User: How can a binder grip a site where carboxylates, which hold tightly to water, lie beside aromatic rings that prefer burial? My target is a DUF4298 domain-containing protein from Neobacillus, and my binder is a nanobody.

Target: MEQIIQFDNQLMEKILILEEECQKLSEQFKLQFQTEFQQGQSLSIDVVRLRKGKEASSDDLFEEDYESFIEIGLEHDGEYFPNGYIPLWKCKCEWLQKTGYLTCREIDDIKKTLTALLNEMVEDYGQETP

Starting nanobody: QVQLVESGGGLVQTGDSLRLSCAASGRTDSINVMGWFRQAPGKERELVAAINRFGTRSYYADFAKGRFTISRDNAKNMLYLRMSSLKPEDTAVYYCAASTGPGRRFSVENIDYWGQGTQVTVSS

Reply: It has to cover nonpolar surface while giving buried polar groups new partners. All structures and outcomes here are computed, not measured. Numbering is sequential along each chain, without an antibody scheme. Each step mutates the best design so far, called the reference, and is compared with it. The starting nanobody has no reliable pose on the target.

User: Up, down or flat: binding after Arg53→Ile in CDR2 and Arg104→Asn in CDR3?

Reply: Down, by prediction. Neither design is placed reliably, so contacts cannot explain it, though losing positive charge may hurt against an acidic target. The start remains the reference.

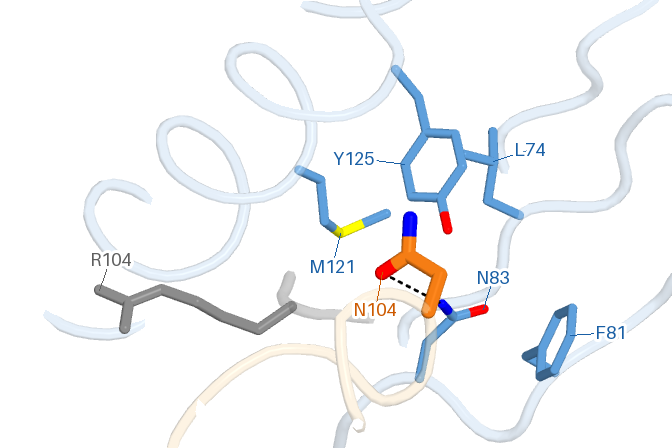
Arg104→Asn near target Phe81, Asn83 and Tyr125, with the old binder laid onto the new pose (old side chain gray, new orange, target blue). Dashes in these pictures mark polar contacts in a single prediction; some don't hold up in repeat predictions, and the text doesn't count them.

User: Is Asn32→Glu in CDR1, with Phe54→Tyr in CDR2 and Pro102→Ile in CDR3, neutral for binding?

Reply: No, it is predicted to be detrimental. The pose is still uncertain, leaving the cause unknown, and the mutations are dropped.

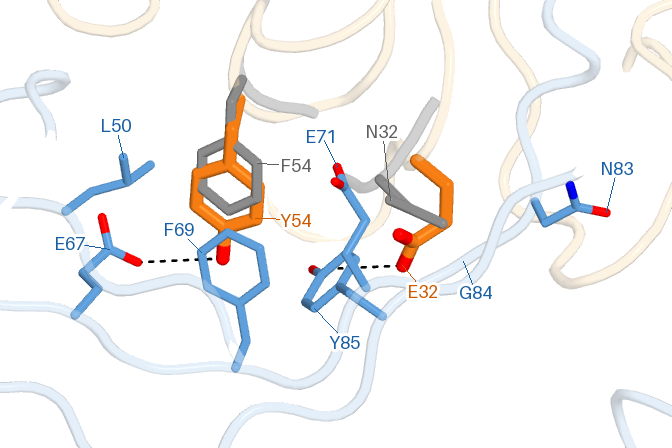
Phe54→Tyr and Asn32→Glu, with target Phe69, Glu71, Asn83 and Tyr85.

User: Does binding rise after Gly101→Arg and Pro102→Gln in CDR3?

Reply: Yes, predicted binding rises greatly, and a credible pose appears. Gln102 lies against target Gly84 and Tyr85 and hydrogen-bonds to the Tyr85 backbone. Unlike proline, glutamine has an amide that suits exposed backbone on a strand, which may anchor the loop. Arg101 has no consistent partner, but its charge could help, so the credit cannot be divided. This becomes the reference.

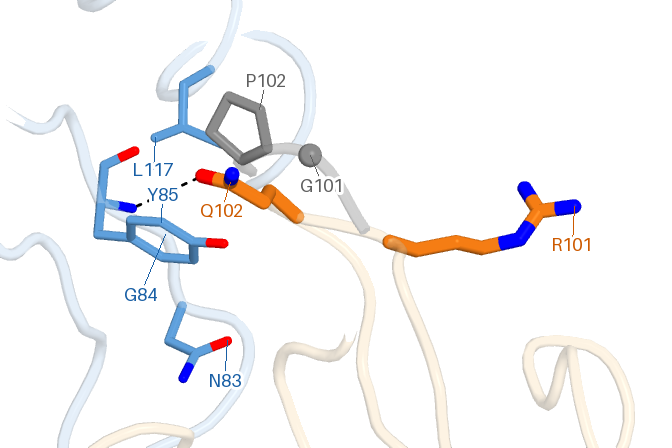
Pro102→Gln and Gly101→Arg, with target Gly84, Tyr85 and Leu117.

User: Up, down or flat after Phe54→Leu and Gln102→Phe?

Reply: Far down in the prediction, with no reliable pose. In the reference, Phe54 rests on target Leu50, Phe69 and Tyr85. Leucine offers that patch less surface, and a phenylalanine side chain at 102 cannot hydrogen-bond to the target backbone. Either might matter, and neither is kept.

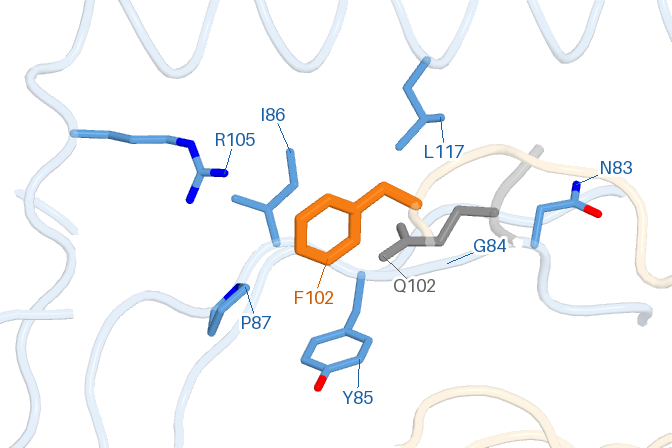
Gln102→Phe, with target Gly84, Tyr85 and Leu117.

User: Are Gly103→Pro and Asn110→Thr, both in CDR3, neutral?

Reply: No, they are modelled as highly detrimental, and the pose becomes uncertain. Gly103 has a backbone-to-backbone hydrogen bond with target Asn83, while Asn110 only grazes target Asp124. Proline lacks a backbone NH and restricts loop shape, a plausible but unisolated cause. The reference stands.

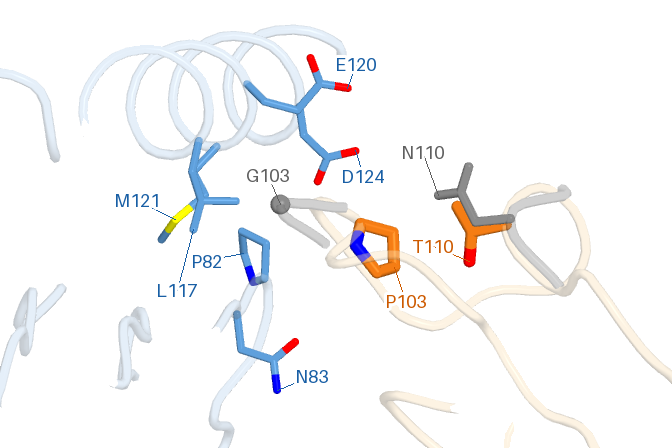
Gly103→Pro and Asn110→Thr, laid onto the earlier pose, with target Asn83, Met121 and Asp124.

User: Does binding rise with Val33→Pro in CDR1, Arg53→Tyr and Arg104→Gly?

Reply: No, predicted binding falls steeply, and the variant cannot be placed with confidence. In the reference, which stays, Val33 touches target Phe81, Arg53 hydrogen-bonds to target Tyr85, and Arg104 forms salt bridges with target Glu120 and Asp124. Glycine cannot pair with those helix carboxylates, though all three loops change together.

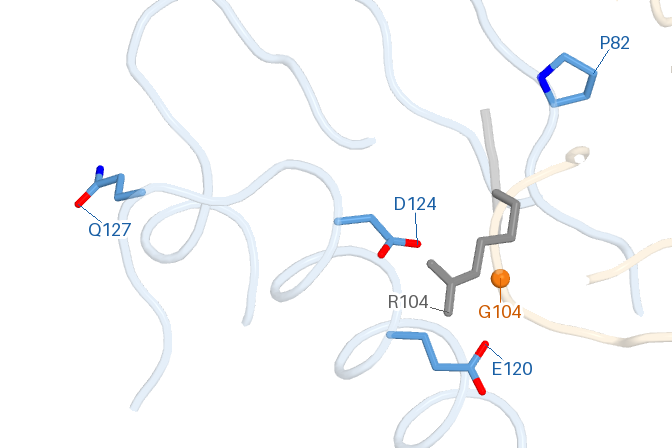
Arg104→Gly, with target Glu120 and Asp124.

User: Up, down or flat after Asn52→Ile in CDR2 and Arg104→Pro?

Reply: Sharply down, as computed. Position 52 trades a hydrogen bond to target Glu71 for contact with target Pro82 and Tyr85. Pro104 still meets target Glu120 and Asp124, but without salt bridges, and binder Arg53 loses its hydrogen bond. Nonpolar contact seems a poor substitute for pairing these acids. The reference is unchanged.

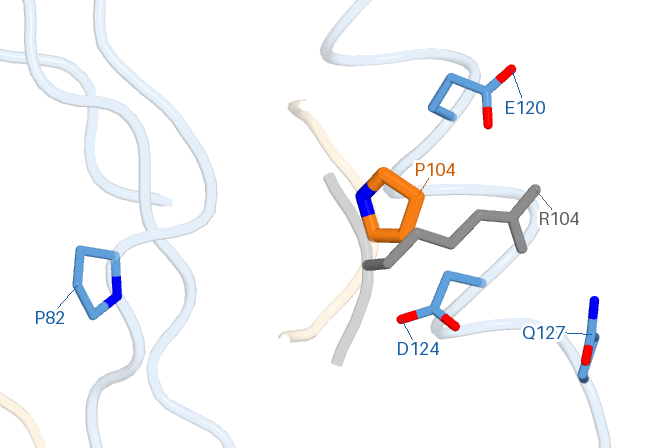
Arg104→Pro, with target Pro82, Glu120 and Asp124.

User: Is the CDR2 pair Ala50→Ile and Arg57→Leu neutral?

Reply: No, it is predicted to be very damaging, and is discarded. Ala50 sits against target Phe81, whereas the larger isoleucine only brushes target Pro82. Leu57 retains arginine's contact with target Tyr80 but loses the salt bridge to target Glu75. A new backbone hydrogen bond between binder Arg104 and target Asn83 apparently does not compensate.

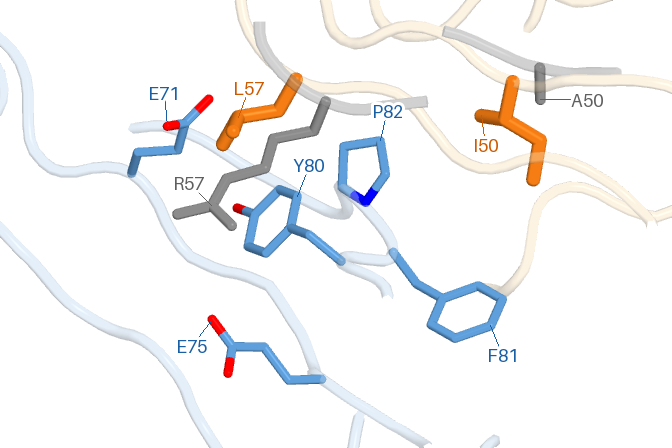
Arg57→Leu and Ala50→Ile, with target Glu75, Tyr80, Phe81 and Pro82.

User: Does binding rise after Ala50→Arg, Arg53→Gly and Ser58→Ala, all in CDR2?

Reply: No, modelled binding falls a long way. Arg50 still reaches target Phe81, and position 58 has no lasting contact either way. Gly53 abandons target Tyr85, while binder Asn52 loses its hydrogen bond to target Glu71 and binder Tyr59 leaves Phe81. The bulky Arg50 may displace its neighbours, or glycine may loosen the loop. The reference holds.

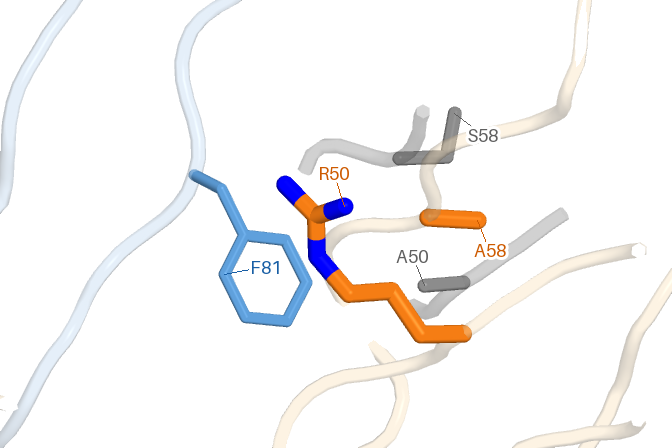
Ala50→Arg and Ser58→Ala, with target Phe81.

User: Up, down or flat after Arg53→His, Phe54→Leu and, in CDR3, Arg105→Asn?

Reply: Predicted far down, so none is retained. Arg105 holds target Asp124 through a salt bridge and hydrogen bonds, whereas the short, neutral asparagine bonds to target Tyr125 instead. His53 touches target Phe69 and Tyr85 without arginine's hydrogen bond, and Leu54 loses Tyr85. The missing charge pair probably contributes.

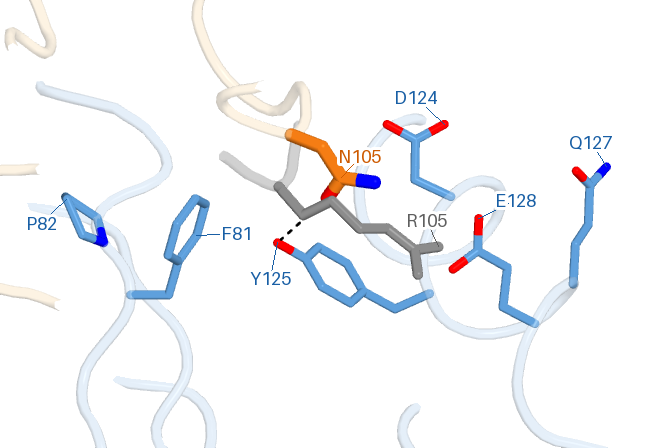
Arg105→Asn, with target Asp124 and Tyr125.

User: Are Val33→Ile, Ser58→Ala and Gln102→Ile neutral together?

Reply: No, the computed effect is strongly detrimental. Ile33 leaves target Phe81 and only skims target Pro82 and Asn83, while Ala58 grazes target Tyr80. Ile102 contacts target Gly84 and Leu117 but gives up the hydrogen bond to the target's Tyr85 backbone, which suggests that glutamine's amide is useful. The reference stays.

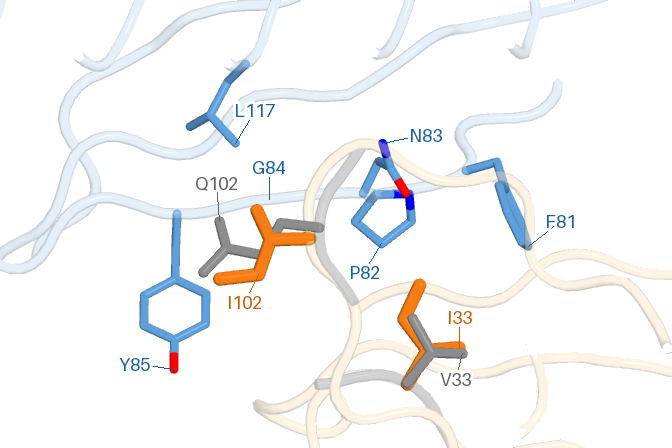
Gln102→Ile and Val33→Ile, with target Phe81, Gly84, Tyr85 and Leu117.

User: Does binding rise with Phe54→Trp, Arg104→Gly and Asn110→Val?

Reply: No, it is expected to fall heavily, and no dependable pose remains. Glycine removes the charge that pairs with target Glu120 and Asp124, and tryptophan may crowd the patch around target Phe69. Asn110 has little contact to lose. Without a pose the explanation is tentative, and the set is dropped.

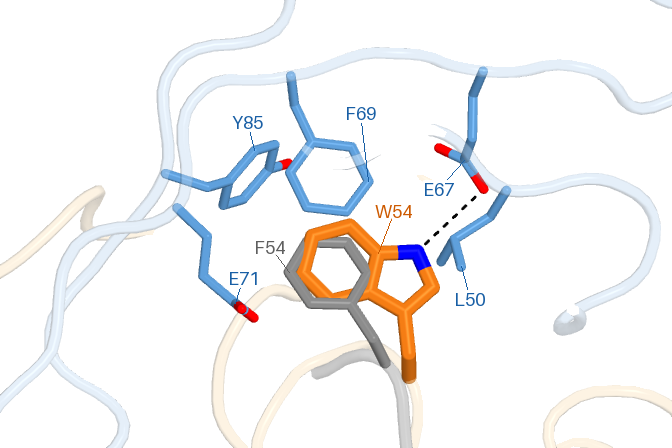
Phe54→Trp, with target Leu50, Phe69 and Tyr85.

User: Up, down or flat after Arg53→Tyr and Arg105→Tyr?

Reply: Down by a large predicted margin. Tyr53 stays against target Tyr85 but makes no hydrogen bond there. Tyr105 engages target Tyr125 in place of Asp124, losing the salt bridge. Binder Thr56 gains a hydrogen bond to target Glu71, yet the rings appear not to replace what the arginines supply. The reference is kept.

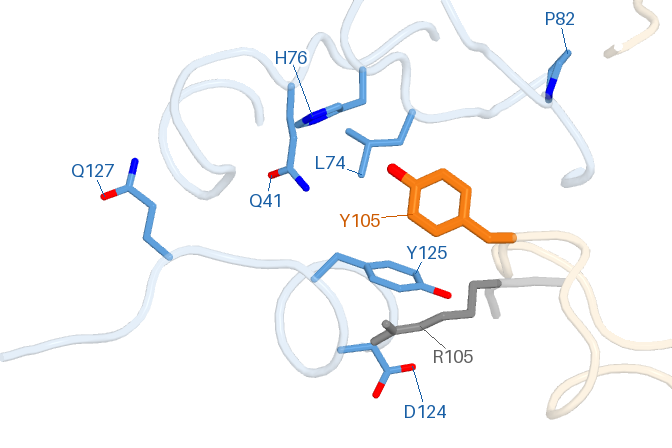
Arg105→Tyr, with target Asp124, Tyr125 and Gln127.

User: Is Arg57→Gly with Gln102→Pro neutral?

Reply: No, it is predicted to be detrimental. Gly57 gives up target Glu75 and Tyr80 and scarcely reaches target Phe81. Pro102 meets target Leu117 instead of Gly84 and Tyr85. New hydrogen bonds from binder Asn32 and Arg104 to target Asn83 may cushion the loss, but the reference stands.

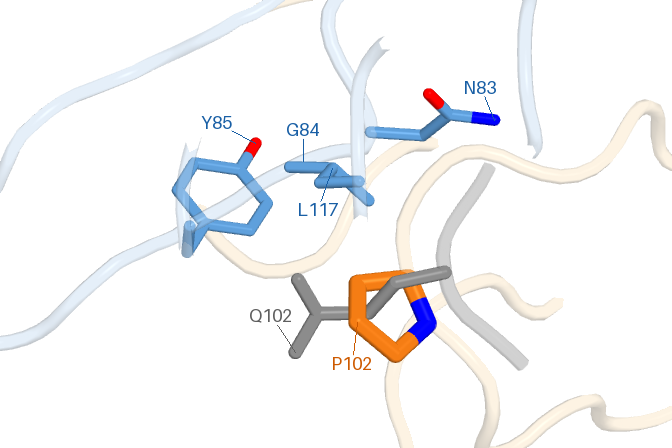
Gln102→Pro, with target Asn83, Gly84, Tyr85 and Leu117.

User: Does binding rise after Val33→Ile, Phe54→Pro and, in CDR3, Glu109→Ser?

Reply: Yes, predicted binding rises greatly, making this the reference. Position 33 shifts from target Phe81 onto Pro82 and Asn83. Pro54 keeps target Phe69 and Tyr85 while releasing Leu50. Binder Asn32 gains a hydrogen bond to the target's Asn83 backbone, and binder Thr56 and Arg57 engage target Glu71. Position 109 has no stable contact before or after, though removing its charge may ease repulsion.

The loops may simply seat better, but no single mutation can be credited, and Ile33 also appears in an earlier losing set. Binder Arg53's hydrogen bond to target Tyr85 and binder Gly103's backbone-to-backbone bond with target Asn83 both disappear, so neither seems essential.

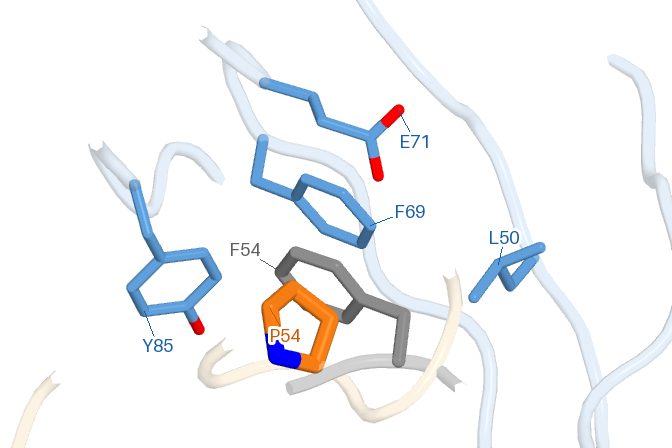
Phe54→Pro, with target Leu50, Phe69, Glu71 and Tyr85.

User: Up, down or flat after Tyr59→Ile in CDR2 and Arg105→Lys?

Reply: Down, in the model, so neither is adopted. Ile59 keeps the contact with target Phe81. Lys105 stays against target Asp124 and Tyr125 but loses the salt bridge and the hydrogen bond to Asp124's backbone. Arginine's broad guanidinium may therefore matter beyond its charge. However, binder Asn52 and Thr56 also lose their hydrogen bonds to target Glu71.

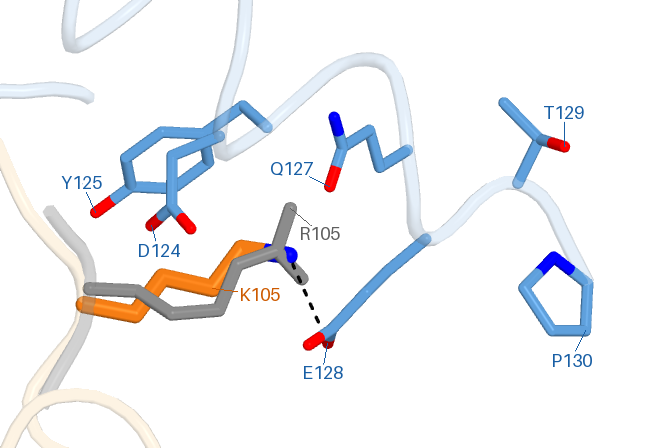
Arg105→Lys, with target Asp124, Tyr125 and Gln127.

User: Which design is best overall?

Reply: The one carrying Val33→Ile, Phe54→Pro, Gly101→Arg, Pro102→Gln and Glu109→Ser. It is predicted to bind far better than the start, with a confidently modelled interface.

Final nanobody: QVQLVESGGGLVQTGDSLRLSCAASGRTDSINIMGWFRQAPGKERELVAAINRPGTRSYYADFAKGRFTISRDNAKNMLYLRMSSLKPEDTAVYYCAASTRQGRRFSVSNIDYWGQGTQVTVSS

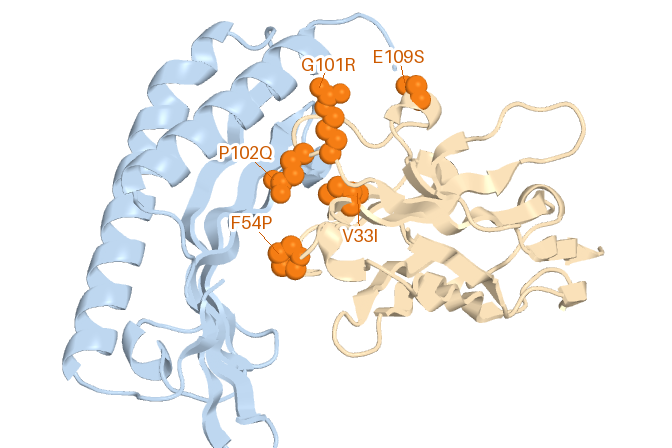
The whole final complex, with the target pale blue, the binder pale orange and side chains that differ from the start as orange spheres.

User: What does this target want from a binder?

Reply: The predictions favor CDR3 arginines facing the acidic helix. In the final model, binder Arg101 pairs with target Glu120, Arg104 with target Glu120, Glu123 and Asp124, and Arg105 with target Asp124. Between them, the favored residues are glutamine at 102, bonding to the target's Tyr85 backbone, and a flexible glycine at 103, beside target Asn83 and Met121.

Along the strands, they favor polar partners for the acids: binder Asn52, Thr56 and Arg57 around target Glu71, and framework Lys65 at target Glu79. Binder Asn32 bonds to the target's Asn83 backbone. Nonpolar surface covers the rings, with binder Ile33 on target Pro82, Tyr59 on target Phe81, and Pro54 on target Phe69 and Tyr85, where binder Arg53 also rests. Position 54 need not be aromatic.

They disfavor sets that replace the binder's arginines at 53, 57, 104 or 105, make 52 or 102 nonpolar, enlarge 50, or put proline at 33 or 103. Since every step combines mutations, these preferences at individual positions remain inferences.